The binder covers a patch on TrmO, the tRNA (N6-threonylcarbamoyladenosine(37)-N6)-methyltransferase of Methanomicrobiales, where exposed strands lie beside a short helical segment and its flanking loops. The surface mixes charged side chains with nonpolar spots and accessible backbone groups.

Target sequence: MPQGAEVIPIGIVRSPYKTRNDAPRQGKIDPVMSTIEVFPEYEPGLAGISEYNRIVILSWFDQSRRDLLWVDKPGRGFSRGVFATRSPDRPNPIGLTTVDLVGQKGRILHVRGLDALDGTPVLDIKPLVSDTDWDTEGA

Starting antibody Fv: VH: EVQLLESGGGLVQPGGSLRLSCAASGFTFSGYFMNWVRQAPGKGLEWVSSINPDGSETYYADSLKGRFTISRDNSKNTLYLQMNSLRAEDTAVYYCARQMNSQLEIWGQGTLVTVSS VL: QSVLTQPPSASGTPGQRVTISCTGTSSDPGIMEAISWYQQLPGTAPKLLIYGNSKRASGVPNRFSGSKSGTSASLAISGLRSEDFADYYCGTIDNDLFQAVFGGGTRLEIK

This is the structural model for those sequences.
């Protein structure tokens, strides 16, 4: 068994969604305004982020099940292995969400399109560098 | 089509008041910071005020000394600027602008405010 | 008095390349993190050309380019055309004070 790696959250989501049943489904969601509070010790890592209109949020869905390898919704004709889905109930419940960066005030990022629950840990933030061309070749 | 249309400008005497409106269409208005920027005749751009998406936070240029109030009504897709105690130096074209990140992406056509006796 | 300083004018002839500078101060390093550029044609509203120091807004021709080094940003316009006669402003949102700031503007004359 490979040795696991420890990740440390760098911030926290503040959103209007308080419980799992309040959040819209992933995919085509109406935009909702949220903030990401980056912890003070990581604030220097935000230097230059305002160059980018769109950013990628890596979240930890800390209330998810981690023992499921299958997603089965027979009423919708949906039955697939978890890695062929974006289900939050997966061995490592890492969320990946592209959001609009609509404003910044210090370590507080104002974002549009983040469908995470209030209090969701943020693991990482990355710029979206090829949002007009999905092949992502930056060089 | 994304549009911003200002209205409510006109001629007003010193000490008077005006309320400017900016009607927004073609986008989800409640998802954006909104700004007022003014330009005196023959002069450059001067930021006036901004407001966050839900209207709970407002910001003003120091030179206004509390004479102007920005607000928004997200149910009507409208941004407002209440201007009180107007002075001759407030004469300008007033622009409504949609903010994204650190820039003003979309601008209205502007509305002229003239403060003169 | 602007914390972003631009020359009041610039000039060139059709086909040439010109640059317009925008200089901030080292006393507020956050002011220069993400510079934008606006074009204002005579009698019209400003239009966003460049954001994030170097990214072109939608529909802006690639003869407009932006760059930044230290506390100085530049707008470059290549292949000048008569329709480029305008005022050009740099600007940003100050992360520490959360307010928009603009340079004083540069009038670009063609010919």

Residues are numbered sequentially along each chain, not by an antibody scheme, and binder residues are marked heavy or light. All structures and effects on binding come from computation, and none has been measured.

In the starting design, heavy CDR-H3 bridges the two parts of the patch. Heavy N101 hydrogen-bonds to target N53 and to the backbones of target S50, Y52 and V102. Heavy CDR-H1 lies against target V102, H110 and R112, while the light chain covers the helical segment and reaches target Q104 and K105. Each trial is compared with the reference, the best design so far, beginning with this one.

## Trial 1: heavy N52S

Heavy N52, in CDR-H2, has no consistent contact with the target. With serine in its place, predicted binding is stronger, and the variant becomes the reference. The serine makes no consistent contact either, and heavy Y32 loses its hydrogen bond to target R112. The contacts do not explain the gain, though a smaller side chain may suit the loop's shape.

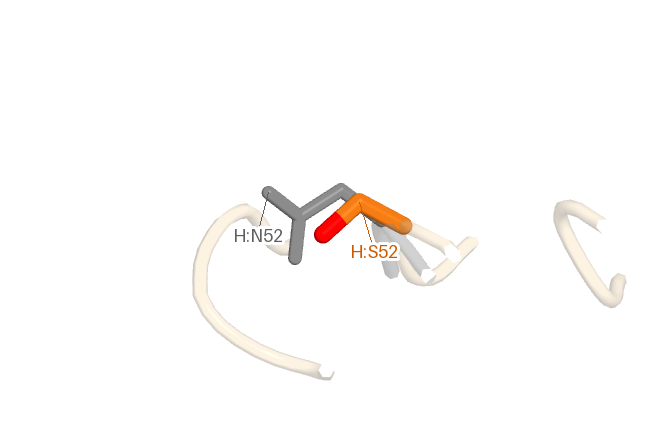
Heavy N52S, with the old side chain gray and the new one orange; target residues, blue in close-ups, are too distant to appear here. Here and below, any dashes link polar atoms that lie close in one sampled model; the discussion ignores those that don't recur across predictions.

## Trial 2: heavy G31A and E57P

Heavy G31, in CDR-H1, hydrogen-bonds through its backbone to target R112, and heavy E57, in CDR-H2, only grazes target H110. Changing them to alanine and proline makes predicted binding much weaker. The alanine keeps the bond and adds packing against target P31 and R112, while the proline has no lasting contact. Both mutations restrict the backbone, so either could strain its loop, but their effects cannot be separated.

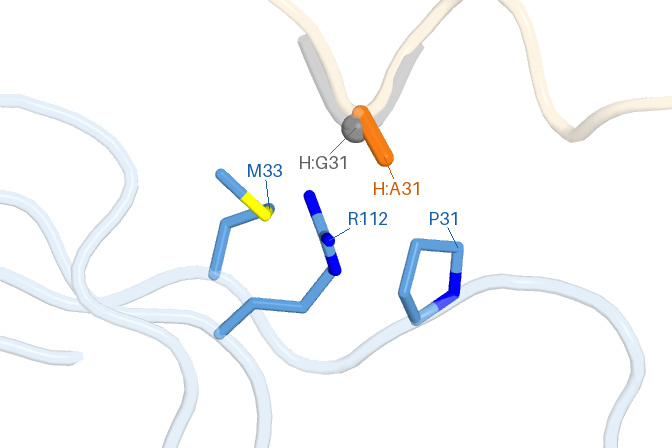
Heavy G31A beside target P31, M33 and R112.

## Trial 3: light Y51W

Tryptophan replaces light Y51, a framework residue that in the reference rests against target N53 and D135 and hydrogen-bonds to the latter. Predicted binding is essentially unchanged, so the reference stays. The new ring keeps the contact with target N53 but loses D135, and light E33 gains a hydrogen bond to target S50. Either the bond to target D135 is worth little or the new one compensates.

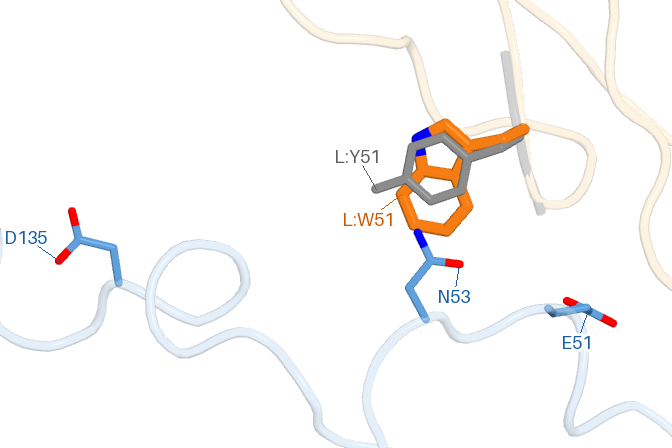
Light Y51W with target E51, N53 and D135.

## Trial 4: heavy F33S and light Y51S

Two aromatic residues become serine: heavy F33, which sits on target V102 and H110 from CDR-H1, and light Y51, which meets target N53 and D135. The result is far weaker predicted binding. The binder can no longer be placed reliably, so its contacts cannot be read. Serine probably cannot replace the broad packing surface of a ring, although the trial does not show which loss matters more.

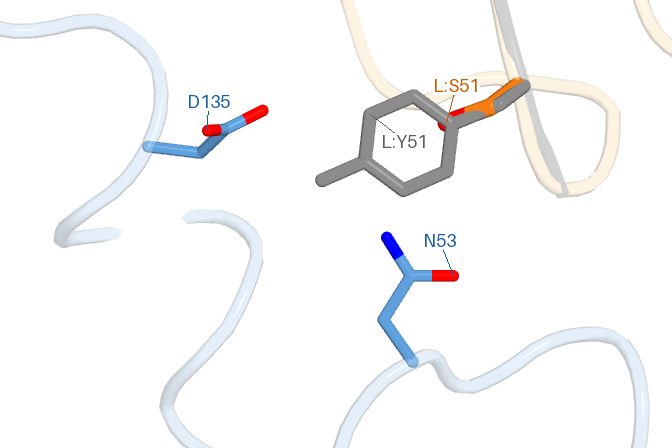
Light Y51S, laid onto the reference pose, near target N53 and D135.

## Trial 5: heavy Y32D

The ring of heavy Y32, in CDR-H1, lies against target R112. Predicted binding is weaker with aspartate there. A salt bridge to the arginine forms in place of the packing. A likely reason for the loss is that an exposed ion pair must pay to shed water, and may return less than an aromatic face laid along the arginine.

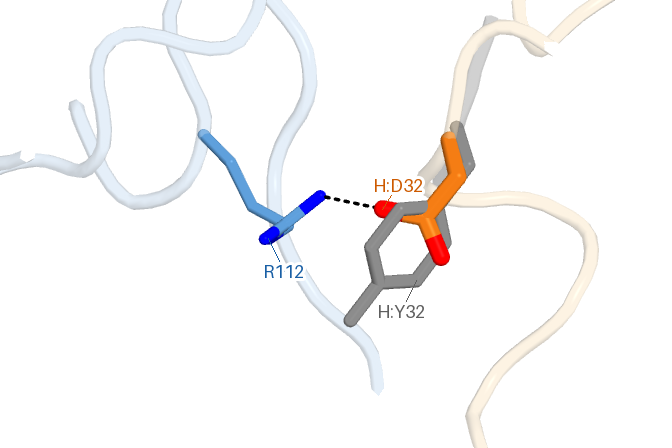
Heavy Y32D next to target R112.

## Trial 6: heavy S102R

Heavy S102, in CDR-H3, just brushes target S50. Mutating it to arginine gives weaker predicted binding. The arginine does press against target S50, and heavy Y32 regains its hydrogen bond to target R112, so the contacts alone do not account for the result. Fitting a long, charged side chain next to heavy N101 may cost more than those contacts return.

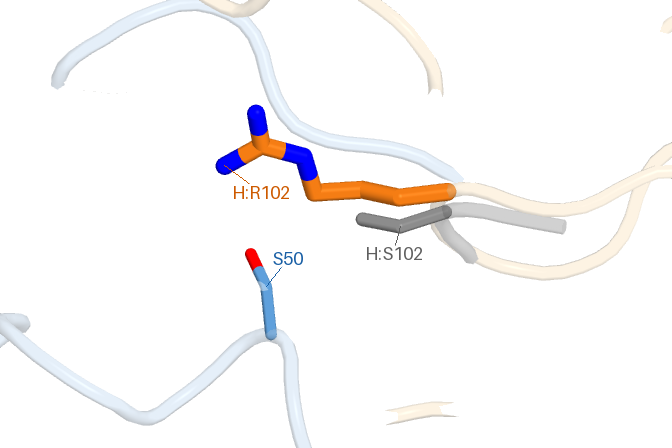
Heavy S102R beside target S50.

## Trial 7: light N95S

Serine replaces light N95, a CDR-L3 residue that leans on target Q104 and shares a backbone-to-backbone hydrogen bond with target G106. Predicted binding holds about level, and the mutation is not kept. Both contacts survive, which suggests that neither needs the asparagine's amide.

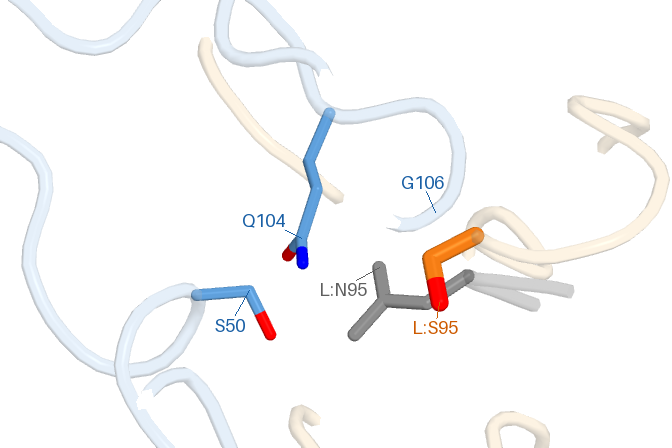
Light N95S with target S50, Q104 and G106.

## Trial 8: light N95I and L97K

Light N95, with its contacts to target Q104 and G106, now becomes isoleucine. Nearby light L97, which has no regular partner on the target, becomes lysine. Together they make predicted binding stronger, and both join heavy N52S in the new reference.

The isoleucine keeps the same contacts, and the lysine makes no steady ones. Elsewhere, heavy Y59 gains a hydrogen bond to target K105 and light N53 gains one to target E51, while light E33 stops packing against target A47. A branched side chain at light 95 or a more water-friendly one at light 97 may adjust how the Fv sits, but neither mutation can be credited alone.

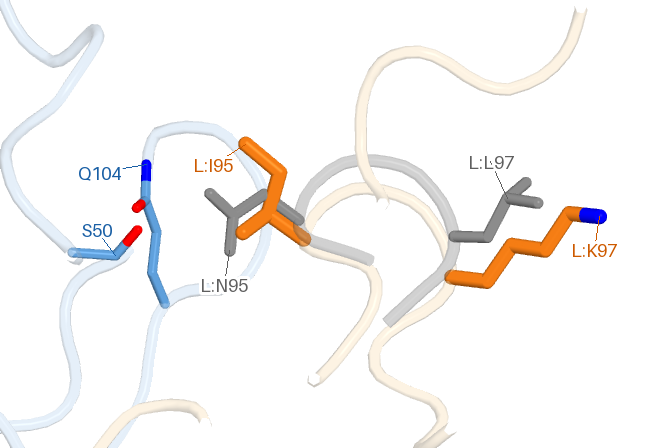
Light N95I and L97K, shown with target S50 and Q104.

## Trial 9: heavy R98N and I106V

Heavy R98 and I106 lie at opposite ends of CDR-H3, and neither is in regular contact with the target. Substituting asparagine and valine leaves predicted binding about the same, and the reference stands. The new residues also stay out of the interface, which may be why the loss of charge and bulk is tolerated.

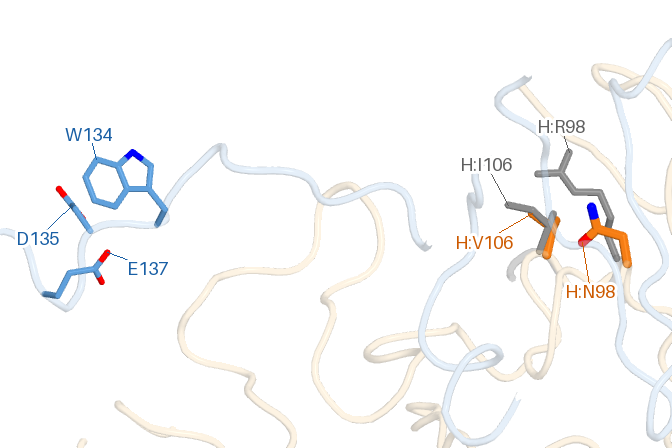
Heavy R98N and I106V, with target W134, D135 and E137.

## Trial 10: heavy F27G and P53A

Glycine replaces heavy F27, a CDR-H1 residue with no stable target contact, and alanine replaces heavy P53, which rests on target M33 from CDR-H2. Predicted binding becomes much weaker. The alanine still touches target M33, but the binder shifts, heavy T28 leaves target P31, and heavy G31 loses its backbone bond to target R112. A phenylalanine at this position commonly anchors CDR-H1 to its own domain, and proline stiffens a loop, so the likely cause is lost support for one or both loops.

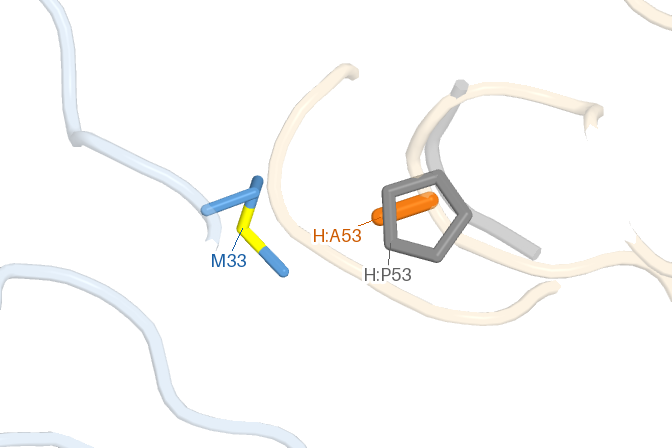
Heavy P53A against target M33.

## Trial 11: heavy G31L and Y59V

Heavy G31, whose backbone bonds to target R112, becomes leucine. Heavy Y59, the CDR-H2 hydrogen-bond partner of target K105, becomes valine. This pair is predicted to bind more weakly. The leucine keeps the backbone bond and touches target P31, M33 and R112, but the valine loses target K105. Heavy T28 also comes off target P31, and light F98 off target G103. The missing hydrogen bond may be responsible, or the leucine may displace useful packing with its own.

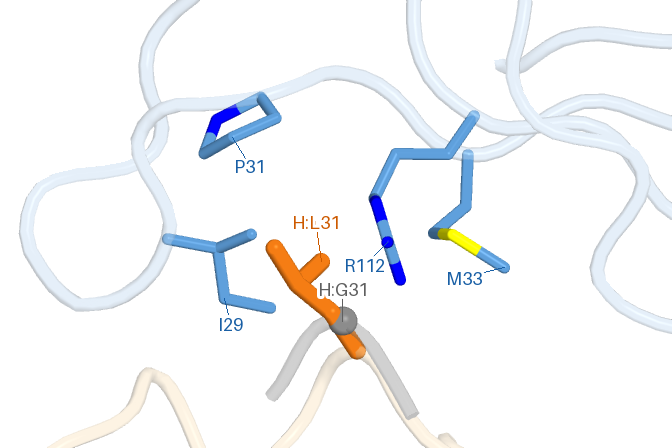
Heavy G31L among target I29, P31, M33 and R112.

## Trial 12: light G52Y

Light G52, in CDR-L2, makes only glancing contact with target E51. A tyrosine here leaves predicted binding far weaker. The ring settles on target S50 and E51, light K55 adds packing and a salt bridge with target E51, and heavy Y59 packs against target K105. In exchange, light A34 loses target S50, light Y51 loses target N53, and light N53 no longer hydrogen-bonds to target E51. The ring seems to act as a wedge where glycine lets the light chain fit closely around the helical segment.

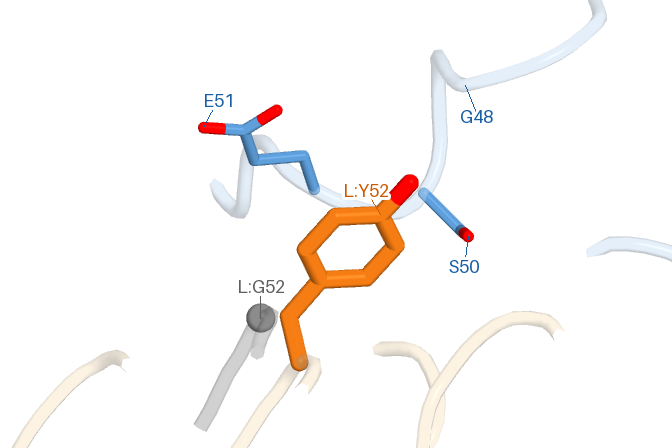
Light G52Y beside target G48, S50 and E51.

## Trial 13: light S58F

Phenylalanine replaces light S58, at the end of CDR-L2, where the serine has no persistent target contact. There is no clear change in predicted binding, and the serine is retained. The ring finds no steady partner either, so this position probably lies outside the working interface.

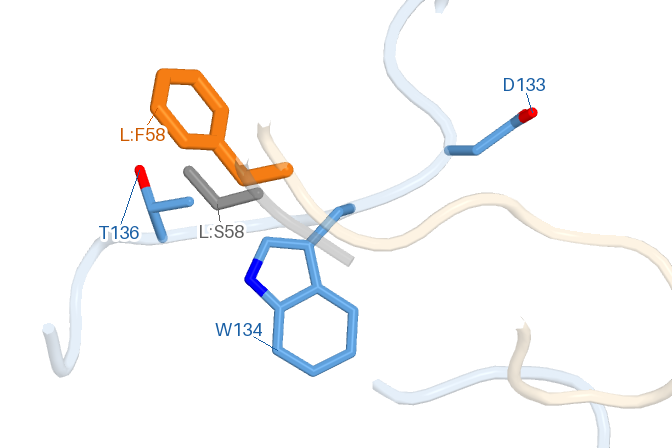
Light S58F with target D133, W134 and T136.

## Trial 14: heavy F33L and M100I

Heavy F33 covers target V102 and H110, while heavy M100, in CDR-H3, lies across target N53 and D100. With leucine and isoleucine in their respective places, predicted binding is much weaker. The leucine reaches only target V102 and the isoleucine only target N53. The binder moves, and both heavy Y59 and light F98 lose their hold on target K105. Both replacements are hydrophobic, which suggests that reach and shape matter at one or both positions.

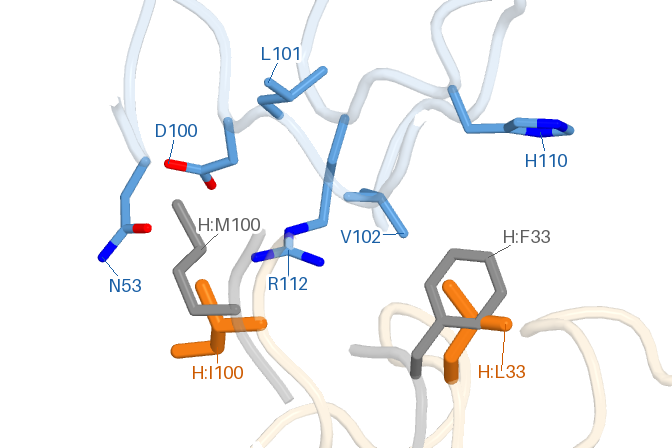
Heavy M100I and F33L facing target N53, D100, L101, V102, H110 and R112.

## Trial 15: heavy S102D and light N53G

Aspartate replaces heavy S102, which lightly touches target S50, and glycine replaces light N53, which hydrogen-bonds from CDR-L2 to target E51. Far weaker predicted binding follows. No dependable arrangement of the complex emerges, so any explanation is tentative. Glycine has no side chain to offer target E51, and aspartate brings a negative charge toward the segment bearing that glutamate. Either could be costly.

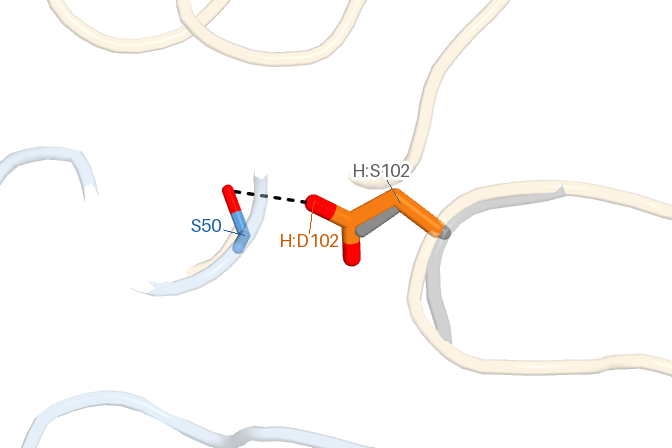
Heavy S102D near target S50.

## The resulting design

The best design is the one from trial 8, carrying heavy N52S with light N95I and L97K. Its predicted binding is much stronger than that of the starting design, and its interface is modelled with moderate confidence.

Final sequence: VH: EVQLLESGGGLVQPGGSLRLSCAASGFTFSGYFMNWVRQAPGKGLEWVSSISPDGSETYYADSLKGRFTISRDNSKNTLYLQMNSLRAEDTAVYYCARQMNSQLEIWGQGTLVTVSS VL: QSVLTQPPSASGTPGQRVTISCTGTSSDPGIMEAISWYQQLPGTAPKLLIYGNSKRASGVPNRFSGSKSGTSASLAISGLRSEDFADYYCGTIDIDKFQAVFGGGTRLEIK

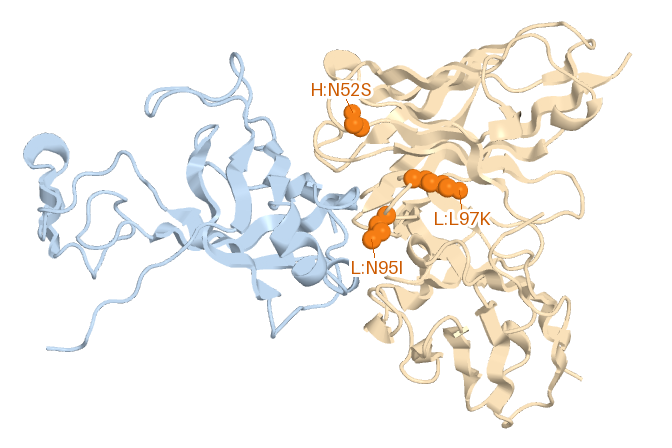
The whole final complex, with the target pale blue, the binder pale orange and the side chains that differ from the start as orange spheres.

## What this target wants

The modelled interface centres on heavy N101, whose amide and backbone suit the polar groups of target S50, Y52, N53 and V102. Heavy Q103 adds a hydrogen bond to target N53. Neither is mutated in these trials, so their importance is inferred from structure alone.

Around this centre, the predictions favor aromatic rings at heavy 32 against target R112, at heavy 33 against target V102 and H110, and at light 51 against target N53, where tyrosine and tryptophan serve about equally. They also favor a long, flexible methionine at heavy 100, and hydrogen-bonding side chains at heavy 59 and light 53 for target K105 and E51. Much of this evidence comes from paired mutations. In CDR-L3, light F98 covers target G103 to K105, and the backbone of light 95 pairs with target G106.

The predicted gains come from serine at heavy 52 and from isoleucine at light 95 combined with lysine at light 97, none of which adds a target contact of its own. The predictions argue against bulk at light G52 and against charge at heavy 32 or 102. Less directly, they argue against enlarging heavy G31 or removing the probable loop supports heavy F27 and P53. Overall they favor small residues where the chains approach closely and broad side chains over the exposed strands, and they do not reward extra contacts that disturb this fit.